A binder for this site on an ABM domain-containing protein had a mixed surface to deal with. Along the target's helices, small and hydrophobic side chains lay among glutamates, arginines and a glutamine, so the problem was to cover the greasy parts without stranding polar groups away from water or a partner.

The target sequence: MIVVIGSFRIPPSMVEVVRPVMGEMITASRREEGCIEYAYALDVIDEGLVRVCEKWRDRAALEAHFRTAHIAEWRAQVSALAVSERDLVAHETDEGFYL

The starting design, a 94-residue minibinder: GVEGVDPAALAAAIRATKEEAAKELDYKDADDPKINMAVKQLPALPRKDGKPSRGWLIVFRDPDGKYVRAAYHLVVVDGKLERTKIDLEDDSLV

Here is the predicted structure of the unmutated complex.
């Protein structure tokens, strides 16, 4: 299983403008084969910090994700959205255990 | 029309993009029926440089329609269409 954890930053003034673009990206990613989890969350204290949590069945599923049209759309818009401080790391993990 | 864009200029830019992609992807020419091209108008969003983000995504998929092989961004800058090829090998994004 692949777990992606990280964050990126958008200006706080742009959060509501960017929200529907993020929503479309999340919705499309959740429909992909091998997507187990895909979420963005706004940090409750640090305005403009977007936290990312993804789970993929395997590395091939994550690699296929990067070849989708919704990823290409995101890449076309990211510079206009003023995204900065992007820090995402993919980890190969077992399935874990419930707490 | 599209705001601030001549429809003929848009059509010419899309055709030129298709010609470039056909060459790069080793199709016979831009009229090759195997070319799987889609065009999507993107929402107008503010940019960090103050210019509008209004534009189009042009996507070339494999013939089976599954994966993107090439993608281009057409954006209106100062009343003119500018084309940028999207780096599909940038895996540092979401």
């Amino acid at each position: 299983m692949i777990v992606v954890i990280g964050s990126f930053r958008i200006p706080p003034s742009m959060v509501e403008v960017v929200r529907p673009v993020m929503g479309e990206m999340i919705t499309a990613s959740r429909r992909e084969e091998g997507c187990i989890e895909y979420a963005y969350a706004l940090d409750v204290i640090d305005e403009g910090l977007v936290r990312v949590c993804e789970k993929w069945r395997d590395r091939a599923a994550l690699e296929a994700h990067f070849r989708t049209a919704h990823i290409a759309e995101w890449r076309a818009q990211v510079s206009a959205l003023a995204v900065s401080e992007r820090d995402l790391v993919a980890h190969e993990t077992d399935e874990g255990f419930y707490l | 029309g599209v705001e601030g864009v001549d429809p003929a200029a848009l059509a010419a830019a899309i055709r030129a993009t298709k010609e470039e992609a056909a060459k790069e992807l080793d199709y016979k020419d831009a009229d090759d029926p195997k070319i799987n091209m889609a065009v999507k108008q993107l929402p107008a969003l503010p940019r960090k440089d103050g210019k509008p983000s209004r534009g189009w995504l042009i996507v070339f998929r494999d013939p089976d329609g599954k994966y993107v092989r090439a993608a281009y961004h057409l954006v209106v800058v100062d009343g003119k269409l500018e084309r940028t090829k999207i780096d599909l090998e940038d895996d540092s994004l979401v």

All structures here were predicted, and every verdict on binding was computed from them rather than measured.

At the start, binder Lys40, Leu42, Leu45 and Leu57 lay along the target helix bearing Glu73 and Gln77. A binder loop carrying Tyr67 and Val68 met target Arg67, while the binder's tail ran past target Arg75 and ended with Val94 among aromatic side chains. Each variant was made from the best design so far, the incumbent, and compared with it.

## Variant 1: P43A

As far as predicted binding went, P43A was neutral, and it was not kept. The proline, in a binder loop, only grazed target Gln77, and alanine made similarly faint contact with target Val21 and Gln77. Neither side chain seemed to reach far enough to matter.

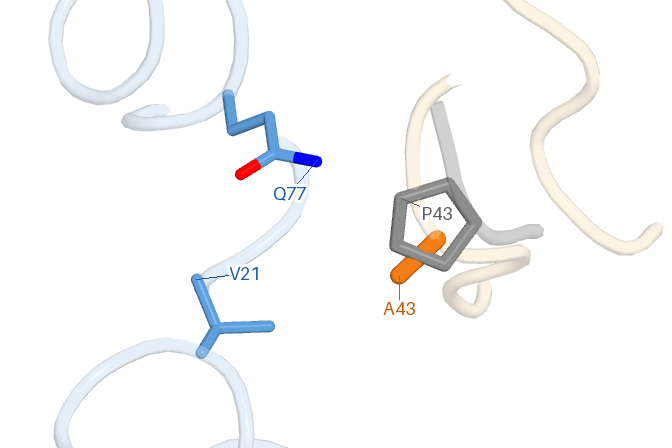
P43A beside target Val21 and Gln77, with the old side chain in gray, the new one in orange and target residues in blue. Here and below, any dashes link polar atoms that lie close in one sampled model; the description keeps to bonds found in a majority of the models.

## Variant 2: P46Y+D90Q

For P46Y+D90Q, the computed result was a loss relative to the incumbent. Binder Pro46, on a strand, had rested against target Met14 and Val17, which tyrosine only skimmed. In the binder's tail, Gln90 lacked the backbone hydrogen bond that Asp90 had made to target Arg75. A bulky ring may have fitted poorly where proline sat snugly, but either mutation could have been responsible.

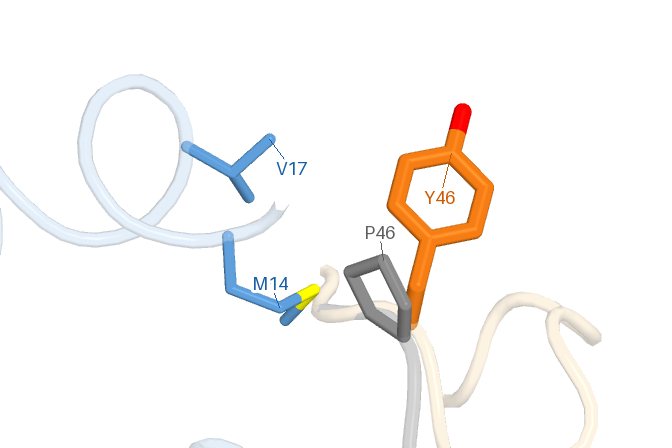
P46Y with target Met14 and Val17.

## Variant 3: A44V+D49N

According to the model, A44V+D49N likely had no effect on binding. Both positions lay in binder loops and made no lasting contact with the target before or after. The starting design remained the incumbent.

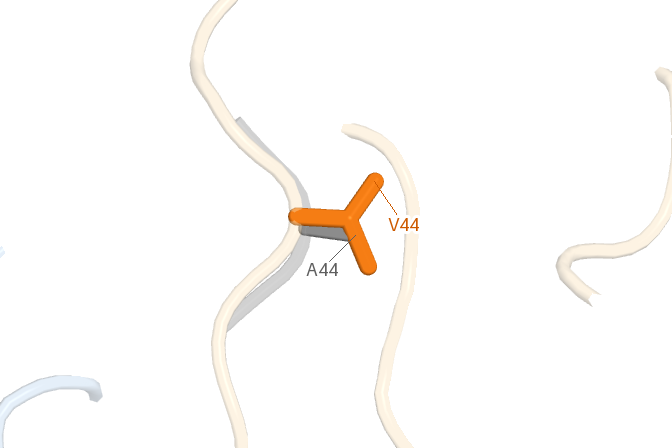
A44V, with no target residue close enough to draw.

## Variant 4: P43I

P43I was beneficial for predicted binding and became the incumbent. Where proline had hardly reached the target, isoleucine packed against Pro20, Val21 and Glu24 on a target helix, and its backbone formed a hydrogen bond to target Gln77. Binder Val59 also settled against target Ala69. Since alanine had made no difference here, the gain probably came from adding a larger hydrophobic side chain and not simply from removing proline.

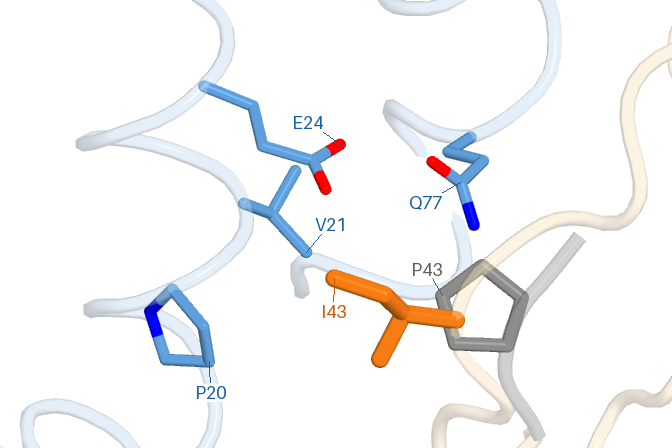
P43I with target Pro20, Val21, Glu24 and Gln77.

## Variant 5: V5A+D49N

Modelled binding for V5A+D49N showed a gain over the incumbent, and both mutations were carried forward. The contacts did not explain it. Neither binder loop position engaged the target steadily before or after, and the recently acquired Ile43 hydrogen bond and Val59 packing disappeared from the binder. D49N had earlier been part of a neutral pair, but neither mutation was tested alone.

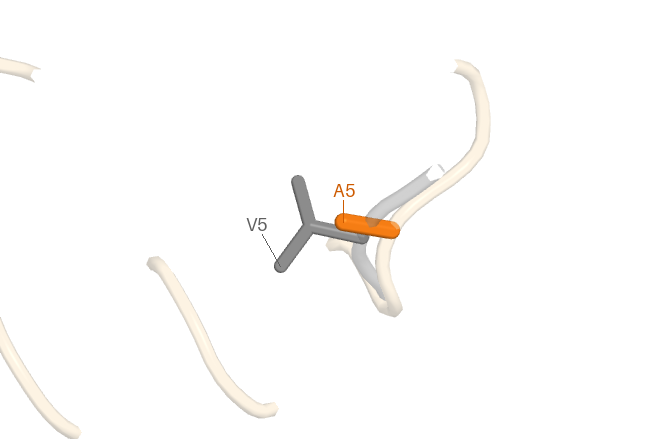
V5A, with no target residue within drawing range.

## Variant 6: D26G+E89D

The prediction for D26G+E89D was that binding likely stayed the same, so the incumbent stood. Binder loop position 26 remained out of contact, and Asp89 in the tail just brushed target Arg75. Binder Val94 picked up packing against target Arg75 and a backbone hydrogen bond to target Arg86, to no evident advantage.

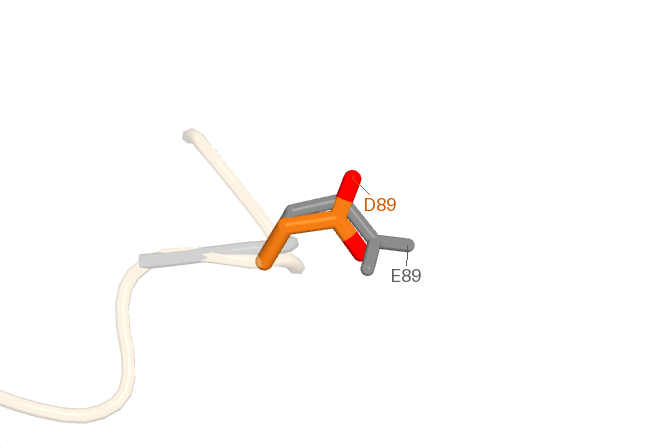
E89D, with no target residue near enough to show.

## Variant 7: V68D+I86N

In terms of predicted binding, V68D+I86N was severely detrimental. Binder Val68 had made a backbone-to-backbone hydrogen bond with target Arg67 and nestled against that residue, Thr68 and Ala69. In another binder loop, Ile86 had covered target Arg75 and Ala76. The mutated binder could not be placed on the target reliably, so its new contacts were unknown. Polar groups are costly to bury where hydrocarbon once packed, a plausible cause at either position.

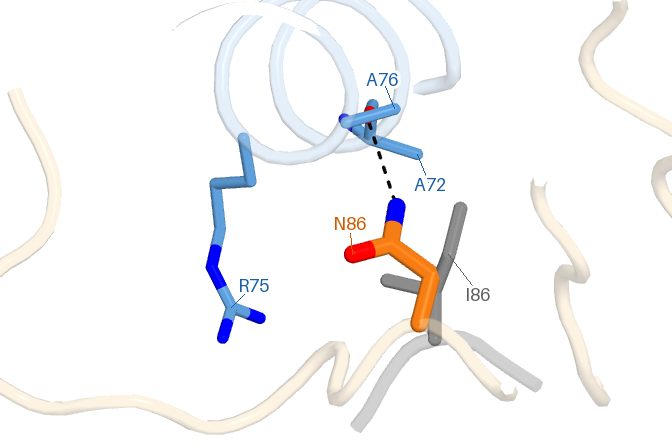
I86N with target Ala72, Arg75 and Ala76.

## Variant 8: L42H+Y67W

The computed result for L42H+Y67W was a large loss against the incumbent. At binder position 67, tryptophan kept tyrosine's contacts with target Ala64 and Arg67. At loop position 42, histidine retained leucine's contact with target Gln77 but let go of Glu73.

Other binder residues were affected too. Ile43 came away from target Pro20 and Val21, and His73 lost its hydrogen bond to the backbone of target Ala76, although Leu45 gained packing on target Val17. The pattern cast suspicion on L42H, but the pair could not settle the matter.

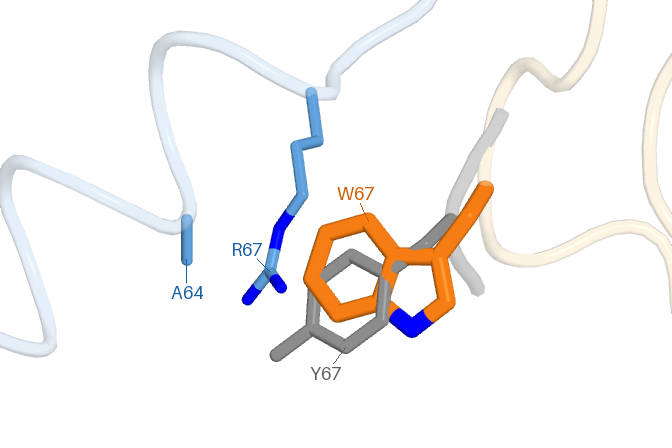
Y67W with target Ala64 and Arg67.

## Variant 9: D26G

By the model's account, D26G alone likely left binding unchanged, and it was dropped. Neither aspartate nor glycine made stable contact with the target, so this binder loop apparently tolerated losing a charge and gaining flexibility.

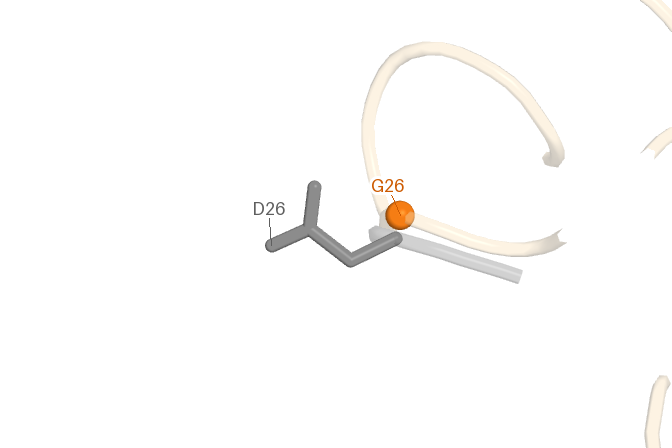
D26G, with no target residue close enough to appear.

## Variant 10: E89D

On its own, E89D was neutral for predicted binding and was not retained. Shortening this side chain in the binder's tail preserved its charge and took it from no steady contact to a glancing one with target Arg75. An acid near an arginine did not automatically make a salt bridge.

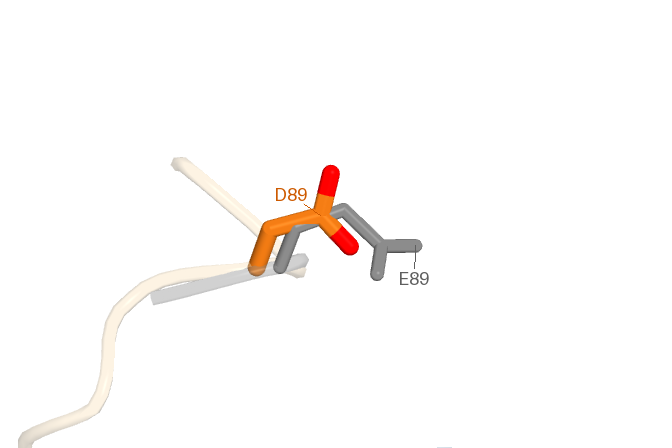
E89D, with no target residue in range to draw.

## Variant 11: I43P+Y67P

Modelled binding for I43P+Y67P fell below that of the incumbent. Restoring proline at binder position 43 gave up the packing on target Pro20, Val21 and Glu24, and binder Leu45 also lost contact with target Val21. Binder Pro67 still met target Arg67 but no longer reached Ala64. The earlier benefit of P43I made its reversal a likely contributor, while the share due to Y67P remained unknown.

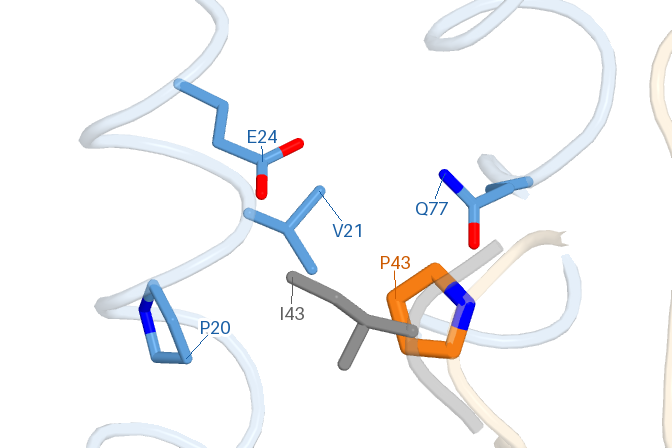
I43P with target Pro20, Val21, Glu24 and Gln77.

## Variant 12: K40R+D87E

The model indicated that K40R+D87E likely diminished binding. In the incumbent, Lys40 reached from a binder strand to form salt bridges with target Glu24 and Glu73, and also packed against the latter. Arginine kept the bridges but lost the packing. In the binder's tail, Glu87 turned a faint contact with target Arg75 into a backbone hydrogen bond, and binder Ile43 regained its bond to target Gln77. Lysine's slimmer tip may have fitted better, but the contacts gave no clear explanation and neither mutation was isolated.

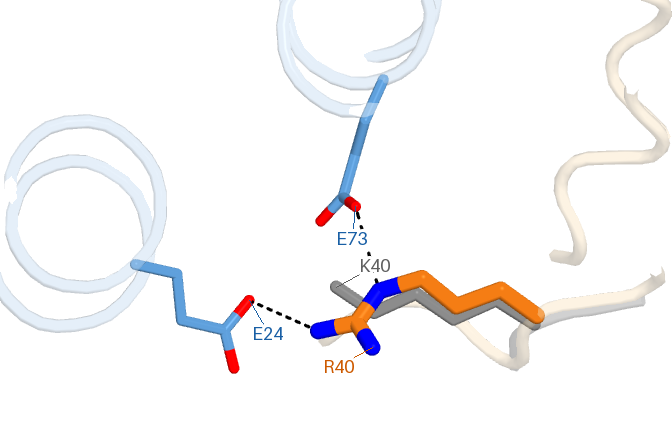
K40R with target Glu24 and Glu73.

## Variant 13: L93F

As far as computed binding was concerned, L93F was neutral, and leucine stayed. Phenylalanine kept this tail residue's backbone hydrogen bond to target Arg86 and added packing against target Phe66 and Arg86, while binder Val59 returned to target Ala69. The backbone bond, available to either residue, may have mattered more than side-chain size.

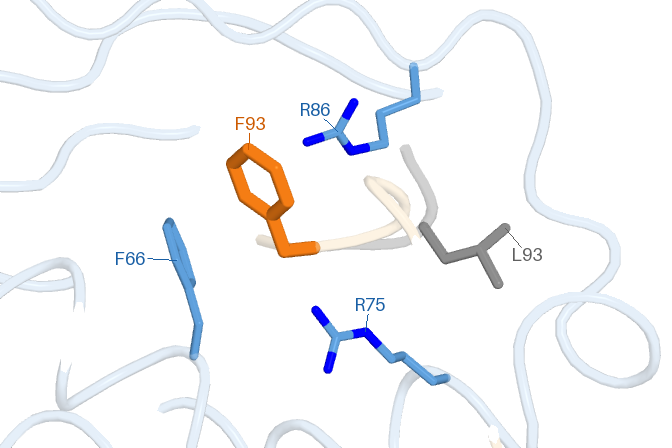
L93F with target Phe66, Arg75 and Arg86, the old binder overlaid on the new pose.

## Variant 14: I43E+R54E

For I43E+R54E, the predicted result was a loss relative to the incumbent. Glutamate at binder position 43 held on to target Val21 but not Pro20 or Glu24. A negative charge was probably a poor match for a hydrophobic patch edged by another glutamate. Binder loop position 54 had no persistent target contact in either form, though its charge reversal could also have contributed.

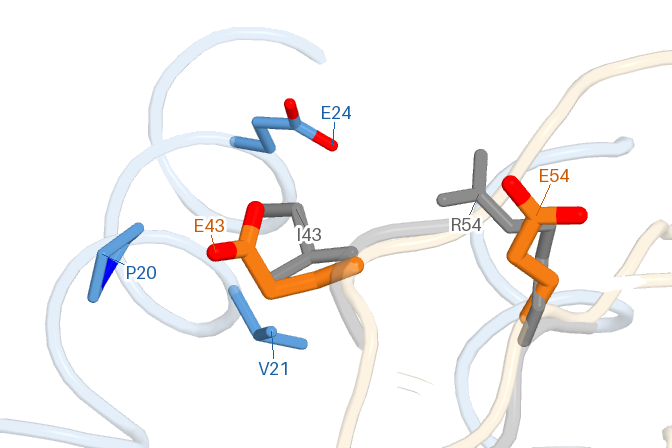
I43E+R54E with target Pro20, Val21 and Glu24.

## Variant 15: K40S+R61L

According to the model, K40S+R61L likely weakened binding greatly. Short, uncharged serine at binder position 40 lost the salt bridges to target Glu24 and Glu73. On another binder strand, Arg61 had only grazed target Ala69, and leucine made no steady contact. Binder Ile43 also slipped off target Val21, while binder Asp87 gained a backbone hydrogen bond to target Arg75. Depriving the target's glutamates of their positive partner looked like the most probable cause.

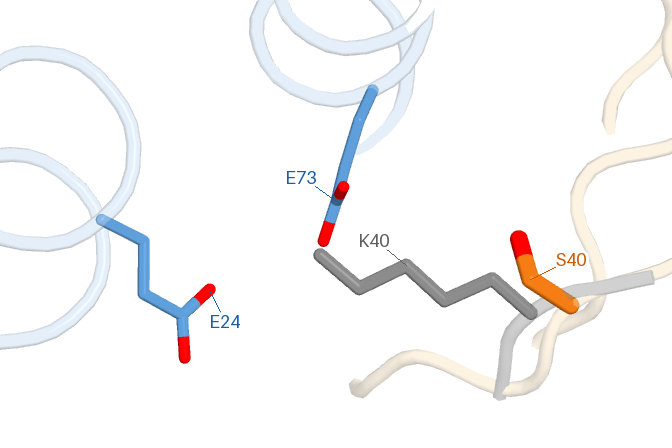
K40S with target Glu24 and Glu73.

## Variant 16: G55S+R61L

G55S+R61L was beneficial for predicted binding, and both mutations entered the incumbent. On a binder strand, Ser55 lightly touched target Gln77 where glycine had made no steady contact, and Leu61 again gave up the faint contact with target Ala69. Binder Arg47 gained a hydrogen bond to target Gln77, so the benefit may have been indirect. Neither mutation could be credited alone, but the presence of R61L in an improved design strengthened the case against K40S in the previous variant.

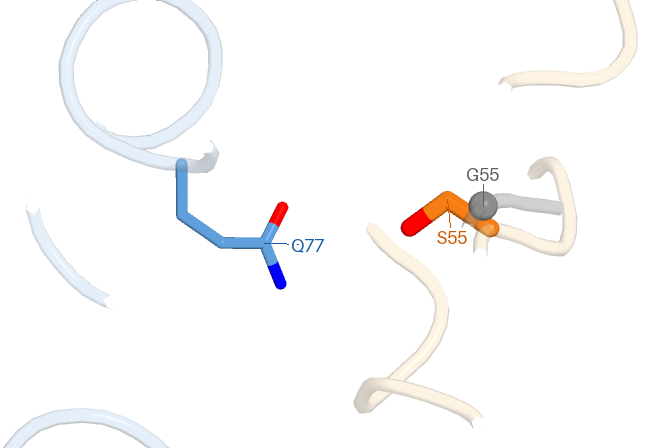
G55S with target Gln77.

## Variant 17: L42H

Computed binding for L42H alone showed a large loss relative to the incumbent. Once again histidine touched target Gln77 but not Glu73, and neighbouring binder Ile43 lost its packing on target Pro20, Val21 and Glu24. Leucine probably helped seat this loop in a way that a flat, more polar ring could not. L42H might therefore have accounted for the loss in variant 8 without any help from Y67W.

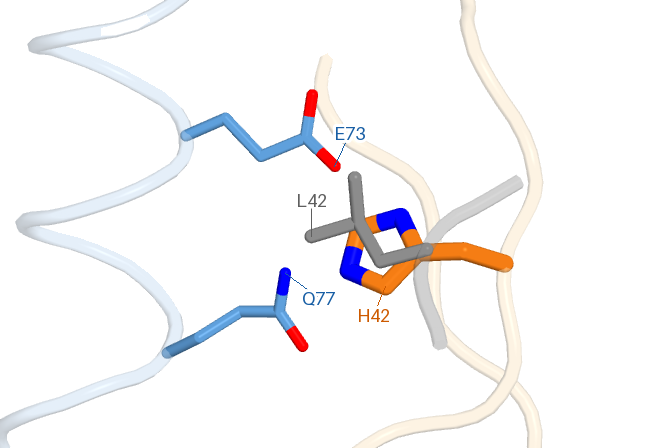
L42H with target Glu73 and Gln77.

## What the predictions favored

The best design was variant 16, carrying V5A+P43I+D49N+G55S+R61L. Its predicted binding was far better than that of the starting design, and its interface was modelled with confidence.

The final sequence: GVEGADPAALAAAIRATKEEAAKELDYKDADDPKINMAVKQLIALPRKNGKPSRSWLIVFLDPDGKYVRAAYHLVVVDGKLERTKIDLEDDSLV

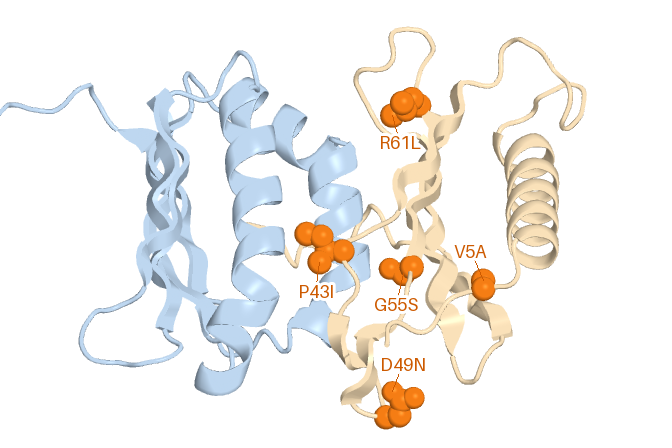
The final complex, with the target in pale blue, the binder in pale orange and side chains that differ from the start as orange spheres.

The clearest preferences fell in one short stretch of the binder. The predictions favored lysine at position 40, pairing with target Glu24 and Glu73; leucine at 42, against target Glu73 and Gln77; and a sizeable hydrophobic residue, isoleucine, at 43, over target Pro20 and Val21. Binder Leu45 and the compact Pro46 extended that nonpolar surface, with Arg47 hydrogen bonding to target Gln77 alongside.

Elsewhere, the favored design kept Tyr67 and the hydrophobic Val68 around target Arg67, and Ile86 over target Arg75 and Ala76, though these binder positions were only mutated in pairs. Its tail held target Arg75 and Arg86 through backbone hydrogen bonds and tolerated modest swaps at positions 89 and 93. Binder Val94, never varied, sat against target Phe8, Met25, Tyr40 and Trp74.

The predictions argued most directly against histidine at binder position 42. Paired mutations also suggested avoiding serine or even arginine at 40, proline or an acid at 43, a bulky ring at 46, and polar residues at 68 and 86. Overall, they favored close aliphatic packing along the target's helices, with a positive charge placed between its glutamates.